The target is a tetratricopeptide repeat-containing protein from an unclassified Pseudoxanthomonas, or possibly one domain of it.

Target sequence: MSQPRFPSDSLHHWQALTRAANAVFAQGKLDDAITIYRQAVDAAEPLLASDSPPDPAIAAYTVSRLNLAEALDRAGDAERAANELVGIHLRLLKMALDPGLPQDWRDAALCHSQRSHLELQHFLRTHEHPGIARLLQASHPPVTTLN

Starting nanobody, numbered sequentially along the chain: QVQLVESGGGLVQAGGSLRLSCAASGRTSKIKNEGWFRQAPGKEREIVGAISLFTGEEYYADSVRGRVTISRDYAQNTVYLQMNSLKPEDTAVYYCAALDSAVFSRMLREENYAYWGQGTQVTVSS

Predicted structure:
Amino acid sequence: MSQPRFPSDSLHHWQALTRAANAVFAQGKLDDAITIYRQAVDAAEPLLASDSPPDPAIAAYTVSRLNLAEALDRAGDAERAANELVGIHLRLLKMALDPGLPQDWRDAALCHSQRSHLELQHFLRTHEHPGIARLLQASHPPVTTLN
Amino acid sequence: QVQLVESGGGLVQAGGSLRLSCAASGRTSKIKNEGWFRQAPGKEREIVGAISLFTGEEYYADSVRGRVTISRDYAQNTVYLQMNSLKPEDTAVYYCAALDSAVFSRMLREENYAYWGQGTQVTVSS
Repeated sequence: MSQPRFPSDSLHHWQALTRAANAVFAQGKLDDAITIYRQAVDAAEPLLASDSPPDPAIAAYTVSRLNLAEALDRAGDAERAANELVGIHLRLLKMALDPGLPQDWRDAALCHSQRSHLELQHFLRTHEHPGIARLLQASHPPVTTLN
Repeated sequence: QVQLVESGGGLVQAGGSLRLSCAASGRTSKIKNEGWFRQAPGKEREIVGAISLFTGEEYYADSVRGRVTISRDYAQNTVYLQMNSLKPEDTAVYYCAALDSAVFSRMLREENYAYWGQGTQVTVSS
């Protein structure tokens, strides 16, 4: 049984926004980059509702919000950066637990949530954020790399 | 642990072309970005370009834009750097490097790369 591919317009739209945001970020234009990264996040959202393969869709969504968070943090807005990181993790956990989603989507969301967990840990290395610390204690699976 | 091995360096005339290879082995599933860097004699090491192994997005430094292309052979865990229209200023040791983060800004800075190859010499004669 084959799965439908991304609609080509949606994927191209997301790619074009991401490339544009990356270009202005590389030039040091943080405010422009934040604006376009937010548009890329918006463009990634409908990919999660498509009949596409789950891993590429979740990857696009996750990377878009990670890039936005990094740009916000570089611009000095650590609070909004934290909100983006938390939003990724909570969305993936919600998807992993959603009985209305196919199993491959739930499994992919759970798998990708390990990355979002690590990104929250990374944020805590340079920021104090009690809310993120509590989230990690309440939601994480065992960290096998420490054993 | 990830091992990276560059190959394909050598001597080439100005205006010529060269393709460098970076073969990755070990725990390669953790790699999210691969980058190419170069260091000319007496200069600081600089990014040449990078590719996201996660999304396929590419980045090229202004000094090489339009003259280089990065591509990937997923089956062989190998990344290529195709360099065209080579100039004497391109003479350098070229390094491939790997990063376990998908964040775009992190691939632009060499200090974020955890794994490095030994380097391959490219010499462009006039």

All structures and binding effects described here are model predictions, not experimental findings.

What does D100V do to the starting design, the first parent? In the binder's CDR3, D100 makes a backbone hydrogen bond to target R115. Predicted affinity is essentially unchanged, and the parent stays. Valine only grazes R115, which suggests that neither the acidic side chain nor that bond contributes much here.

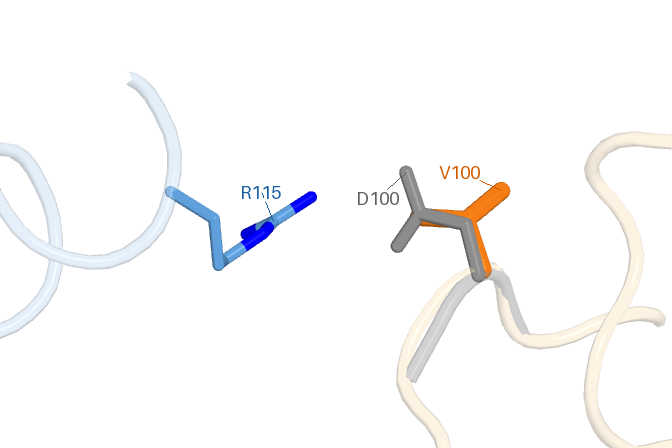
D100V beside target R115, with the old binder laid onto the new pose, the old side chain gray, the new one orange and target residues blue. Dashes in these pictures mark polar contacts in a single prediction; some don't hold up in repeat predictions, and the text doesn't count them.

How do A102L and F104T fare together in CDR3? A102 lightly brushes target V63 and N67, while F104 rests against target N22, F25 and A26 and makes a backbone hydrogen bond to N67. Predicted affinity falls sharply, and the model cannot place the binder reliably. Leucine may crowd a tight spot, or threonine may leave the ring's space unfilled, but the pair does not separate these possibilities.

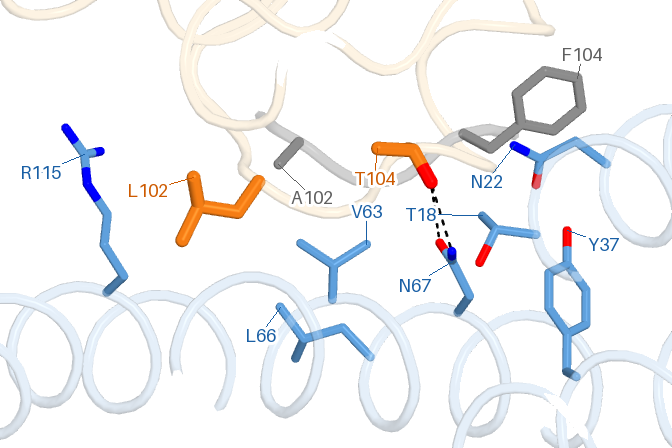
A102L and F104T among target residues including N22, V63 and N67.

What about T55R in CDR2? The parent's threonine lies against target W14. The substitution is predicted to impair binding severely, leaving no trustworthy picture of the complex. A long, positive side chain plausibly fits poorly in a threonine-sized space, especially with target R19 in the neighborhood.

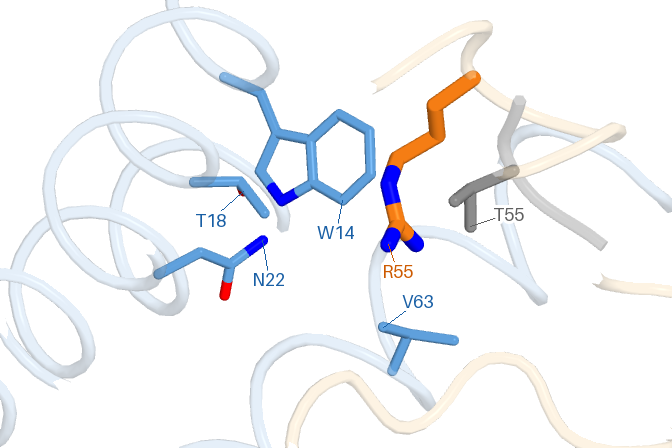
T55R with target W14, T18, N22 and V63.

How does F104W compare with the parent? The binder's phenylalanine covers target N22, F25 and A26. This variant is inferior by the score. Tryptophan keeps the N22 contact and the backbone bond to N67, and adds a hydrogen bond to the N22 backbone, but no longer packs against F25 or A26. Binder E57 trades its salt bridge with target R19 for a hydrogen bond to N22, and binder S105 loses its hydrogen bond to target E70. The larger ring probably cannot sit as phenylalanine does.

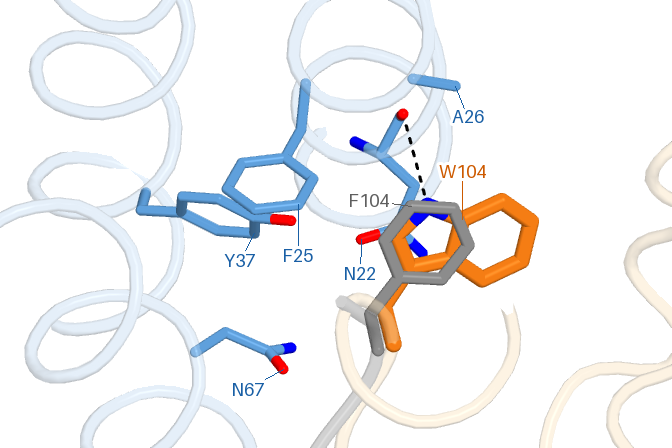
F104W with target N22, F25, A26, Y37 and N67.

What follows from R106T? This CDR3 arginine forms salt bridges with target E70 and E119. The substitution is predicted to diminish binding. Threonine makes no lasting contact, and the links from binder E57 to target R19 and binder S105 to target E70 also disappear. The acidic patch seems to call for a side chain with both reach and positive charge.

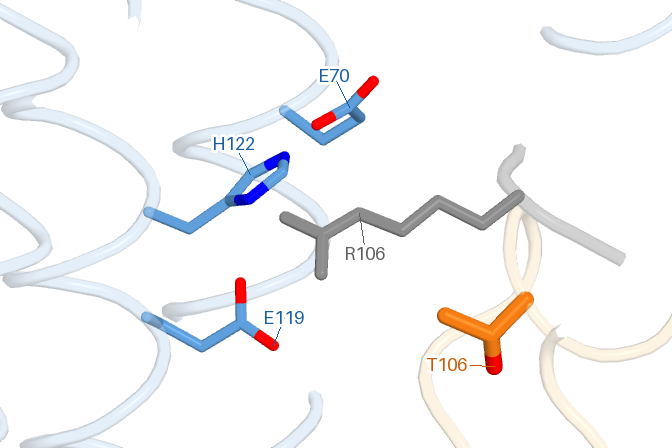
R106T with target E70, E119 and H122.

What is the effect of E58S? E58, in the binder's CDR2, has no persistent contact with the target. The variant is about level with the parent by the score and is not carried forward. Serine makes no contact either, so the charge at this position appears to matter little.

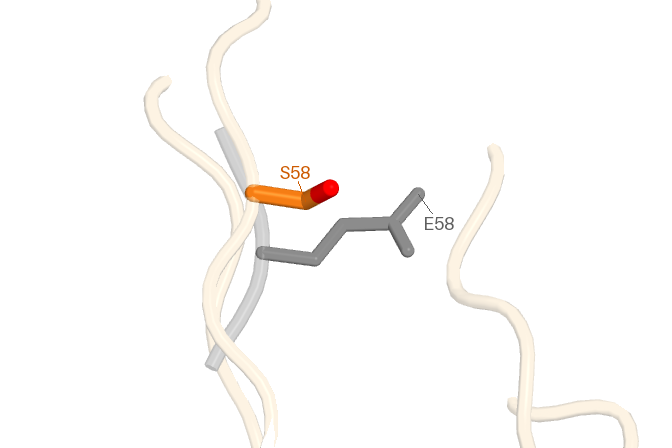
E58S, with no target residue close enough to be drawn.

And F104H? It replaces the binder ring that meets target N22, F25 and A26. Predicted affinity drops steeply, and the binding arrangement becomes uncertain. Histidine is aromatic too, but smaller and more polar. Taken with the tryptophan result, this suggests that the site depends on both the shape and the nonpolar surface of phenylalanine.

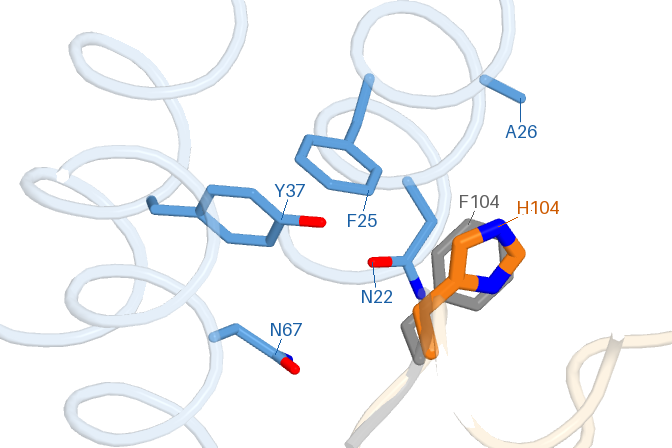
F104H with target N22, F25, A26, Y37 and N67.

What happens with N112S? This CDR3 asparagine holds no steady contact with the target. The substitution is predicted to improve binding, and the variant becomes the parent. Serine stays off the target as well, while binder E57 gives up its salt bridge with target R19 to pack against and hydrogen-bond with N22. An indirect effect on loop shape is possible, but the contacts do not establish a cause.

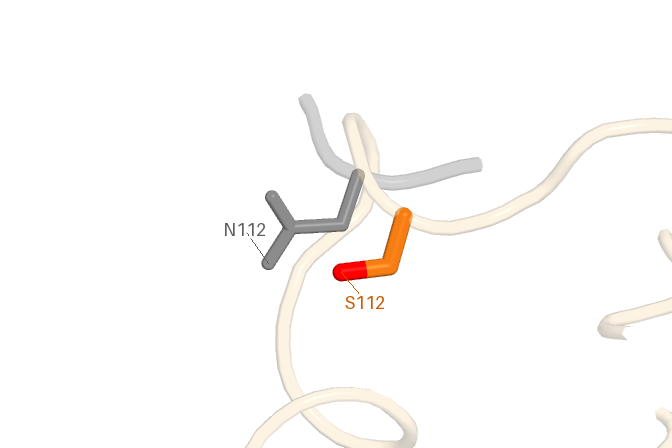
N112S, with no target residue near enough to be shown.

How does S105Y fare? The CDR3 serine touches target F25 and donates a hydrogen bond to target E70. Predicted affinity falls. Tyrosine spreads across F25, E70 and R74, and hydrogen-bonds to R74 in place of E70. The broader contact does not pay off, perhaps because the bulky ring strains the fit of the loop.

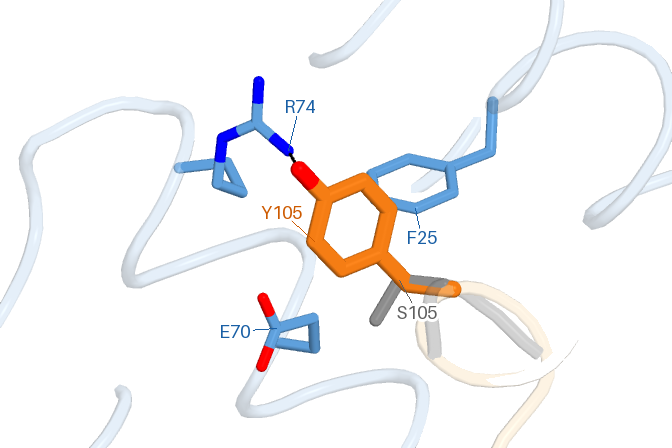
S105Y with target F25, E70 and R74.

What if V103Y accompanies S105Y? Binder V103 nestles against target L66 and E70, and S105 meets F25 and E70. The pair is far inferior by the score, with no dependable placement of the binder. Since S105Y alone costs less, the tyrosine at 103 likely adds to the damage, by itself or by crowding the other new ring.

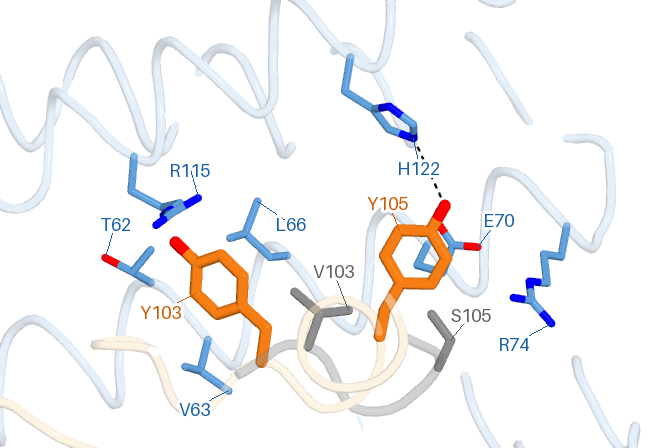
V103Y and S105Y among target residues including L66, E70 and R74.

What do V103L and F104W do in combination? The binder's valine contacts target L66 and E70, and its phenylalanine contacts N22, F25 and A26. Together the substitutions are predicted to impair binding greatly, and the model settles on no convincing complex. F104W was already unfavorable in the earlier parent, and enlarging two adjacent side chains may overfill the site. Leucine's own effect is not isolated.

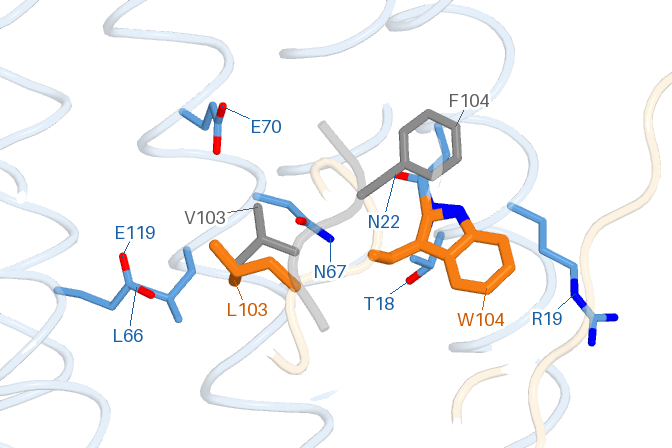
V103L and F104W among target residues including N22, L66, N67 and E70.

Where does L53I lead? L53 sits in the binder's CDR2 without regularly touching the target. The variant is inferior by the score. Isoleucine makes no steady contact either, so the interface offers no direct explanation. Branching closer to the backbone might alter the loop that presents binder F54 and T55.

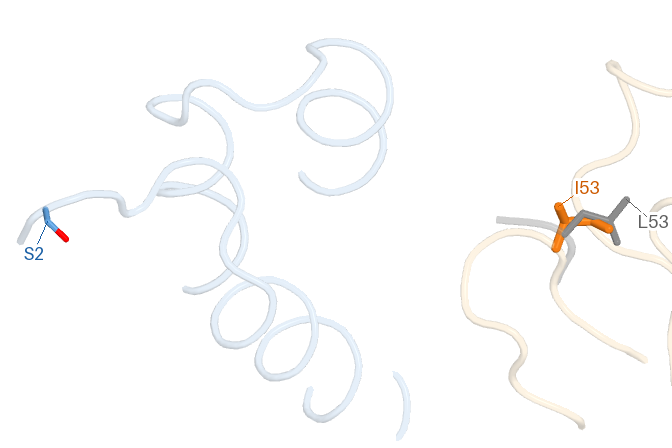
L53I with target S2.

What comes of pairing A102S with F104H? In this parent, binder A102 packs against target V63, and F104 still lies on N22, F25 and A26. Predicted affinity falls a long way, and the binder's position is left in doubt. Both substitutions add polarity to a largely nonpolar contact. F104H alone had a similar effect in the earlier parent, so little can be concluded about the serine.

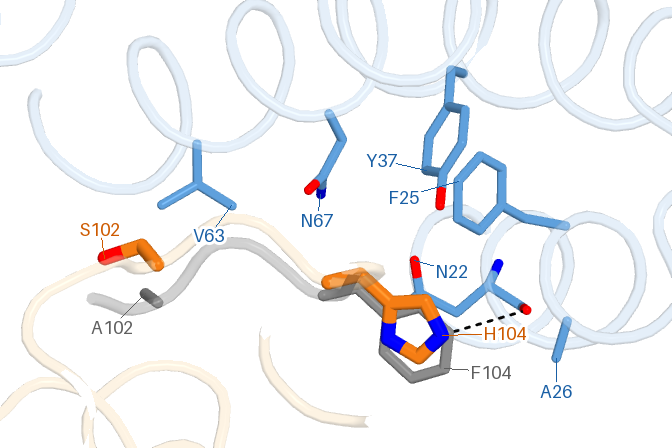
A102S and F104H among target residues including N22, F25, V63 and N67.

How does V103M compare? The binder's valine sits against target L66 and E70. The substitution is predicted to diminish binding greatly, although methionine touches the same two residues. Around it, binder S105 still touches target E70 but loses its hydrogen bond, R106 loses its salt bridge to E70, and E57 loses its hydrogen bond to N22. Salt bridges from binder E57 to target R19 and binder D100 to target R115 do not compensate. The longer side chain probably disturbs its neighbors' fit around E70.

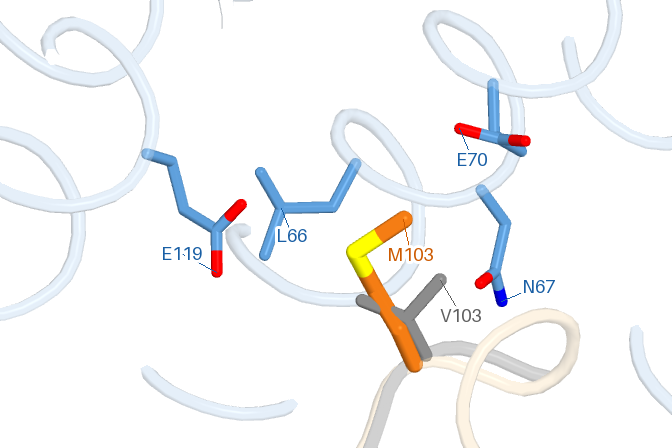
V103M with target L66, N67, E70 and E119.

And V103D, at the same binder position beside target L66 and E70? This variant is far inferior by the score, and its docking cannot be trusted. Aspartate is close to valine in size, but would put a negative charge against a hydrophobic leucine and next to an acidic glutamate. With methionine also disfavored, the position appears to need a side chain that is both compact and nonpolar.

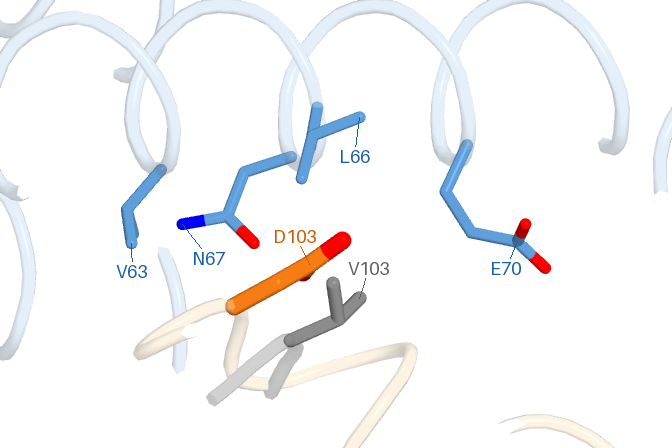
V103D with target V63, L66, N67 and E70.

What happens when G56E and E57G are made together in CDR2? Binder G56 skims target R19, while E57 packs against R19 and N22 and hydrogen-bonds to N22. Predicted affinity rises, and this variant becomes the parent. Both new residues only brush R19, but binder F54 gains a backbone hydrogen bond to target Q15, and T55 now packs against target T18. Less promisingly, binder V103 loses its packing on E70, and R106 comes near the like-charged target R115. Moving the glycine may let CDR2 settle more closely onto the helix, though neither substitution can be credited alone.

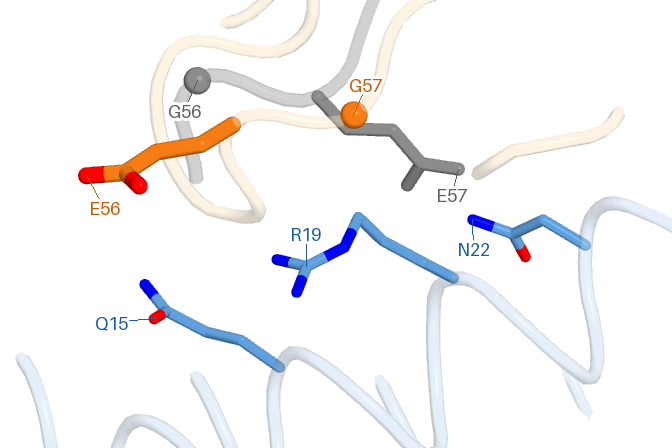
G56E and E57G with target Q15, R19 and N22.

What does T55A do? Binder T55 now rests on target W14 and T18 and makes a backbone hydrogen bond to R19. The substitution is predicted to impair binding. Alanine retains the backbone bond but loses both packing contacts. It is probably too small to fill a space for which arginine seemed too large.

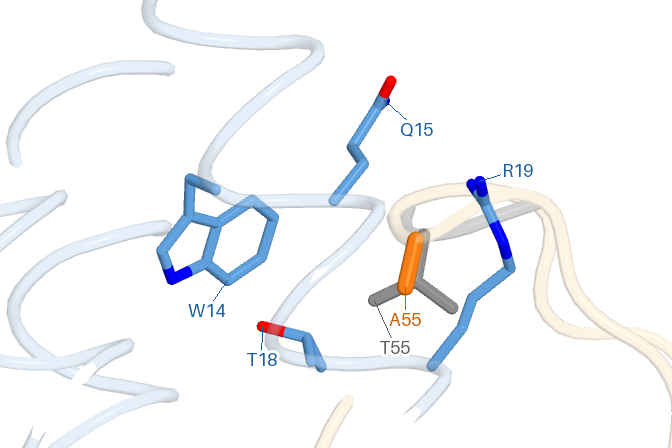
T55A with target W14, Q15, T18 and R19.

What about L53S? The binder's leucine still has no lasting contact with the target. The substitution is predicted to boost binding and is carried forward. Serine makes no steady contact, and binder T55 even loses its packing on target T18, so the contacts do not explain the gain. A small polar residue may suit this loop better than leucine or isoleucine, though isoleucine was tried in a different parent.

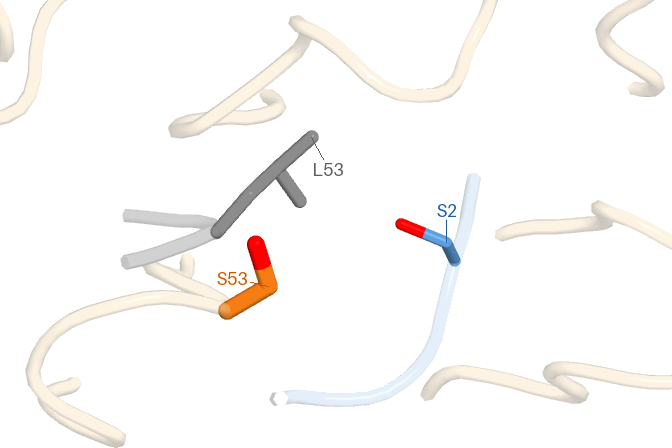
L53S with target S2.

Which design is best overall? It carries L53S, G56E, E57G and N112S, is far superior to the start by the score, and has a confidently predicted interface.

Final sequence: QVQLVESGGGLVQAGGSLRLSCAASGRTSKIKNEGWFRQAPGKEREIVGAISSFTEGEYYADSVRGRVTISRDYAQNTVYLQMNSLKPEDTAVYYCAALDSAVFSRMLREESYAYWGQGTQVTVSS

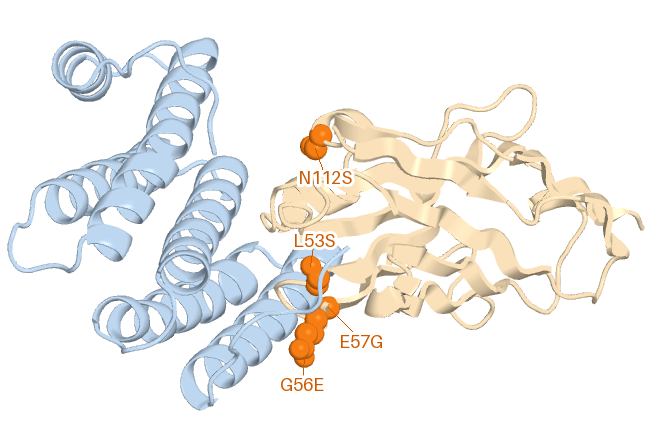
The whole final complex, with the target pale blue, the binder pale orange and the side chains that differ from the start as orange spheres.

What, then, does this target want from a binder? The predictions favor a closely fitted CDR3. Binder F104 lies on target N22, F25 and A26, with a backbone bond to N67. Beside it, compact nonpolar A102 and V103 meet target V63 and L66, small S105 fits against F25 and E70, and positive R106 reaches E119. Binder D100 makes a backbone bond to target R115 but tolerates valine. In CDR2, F54, which was never varied, covers target W14, P56, A59 and A60, and T55 offers a suitably modest side chain to W14. The two also make backbone bonds to target Q15 and R19, respectively.

The predictions argue against extra length or negative charge at binder position 103, tryptophan or histidine at 104, a bulky ring at 105, a short neutral residue at 106, and either arginine or alanine at 55. They favor keeping these contact residues and adjusting the loop positions around them, with serine at 53 and 112 and the glutamate and glycine pair at 56 and 57.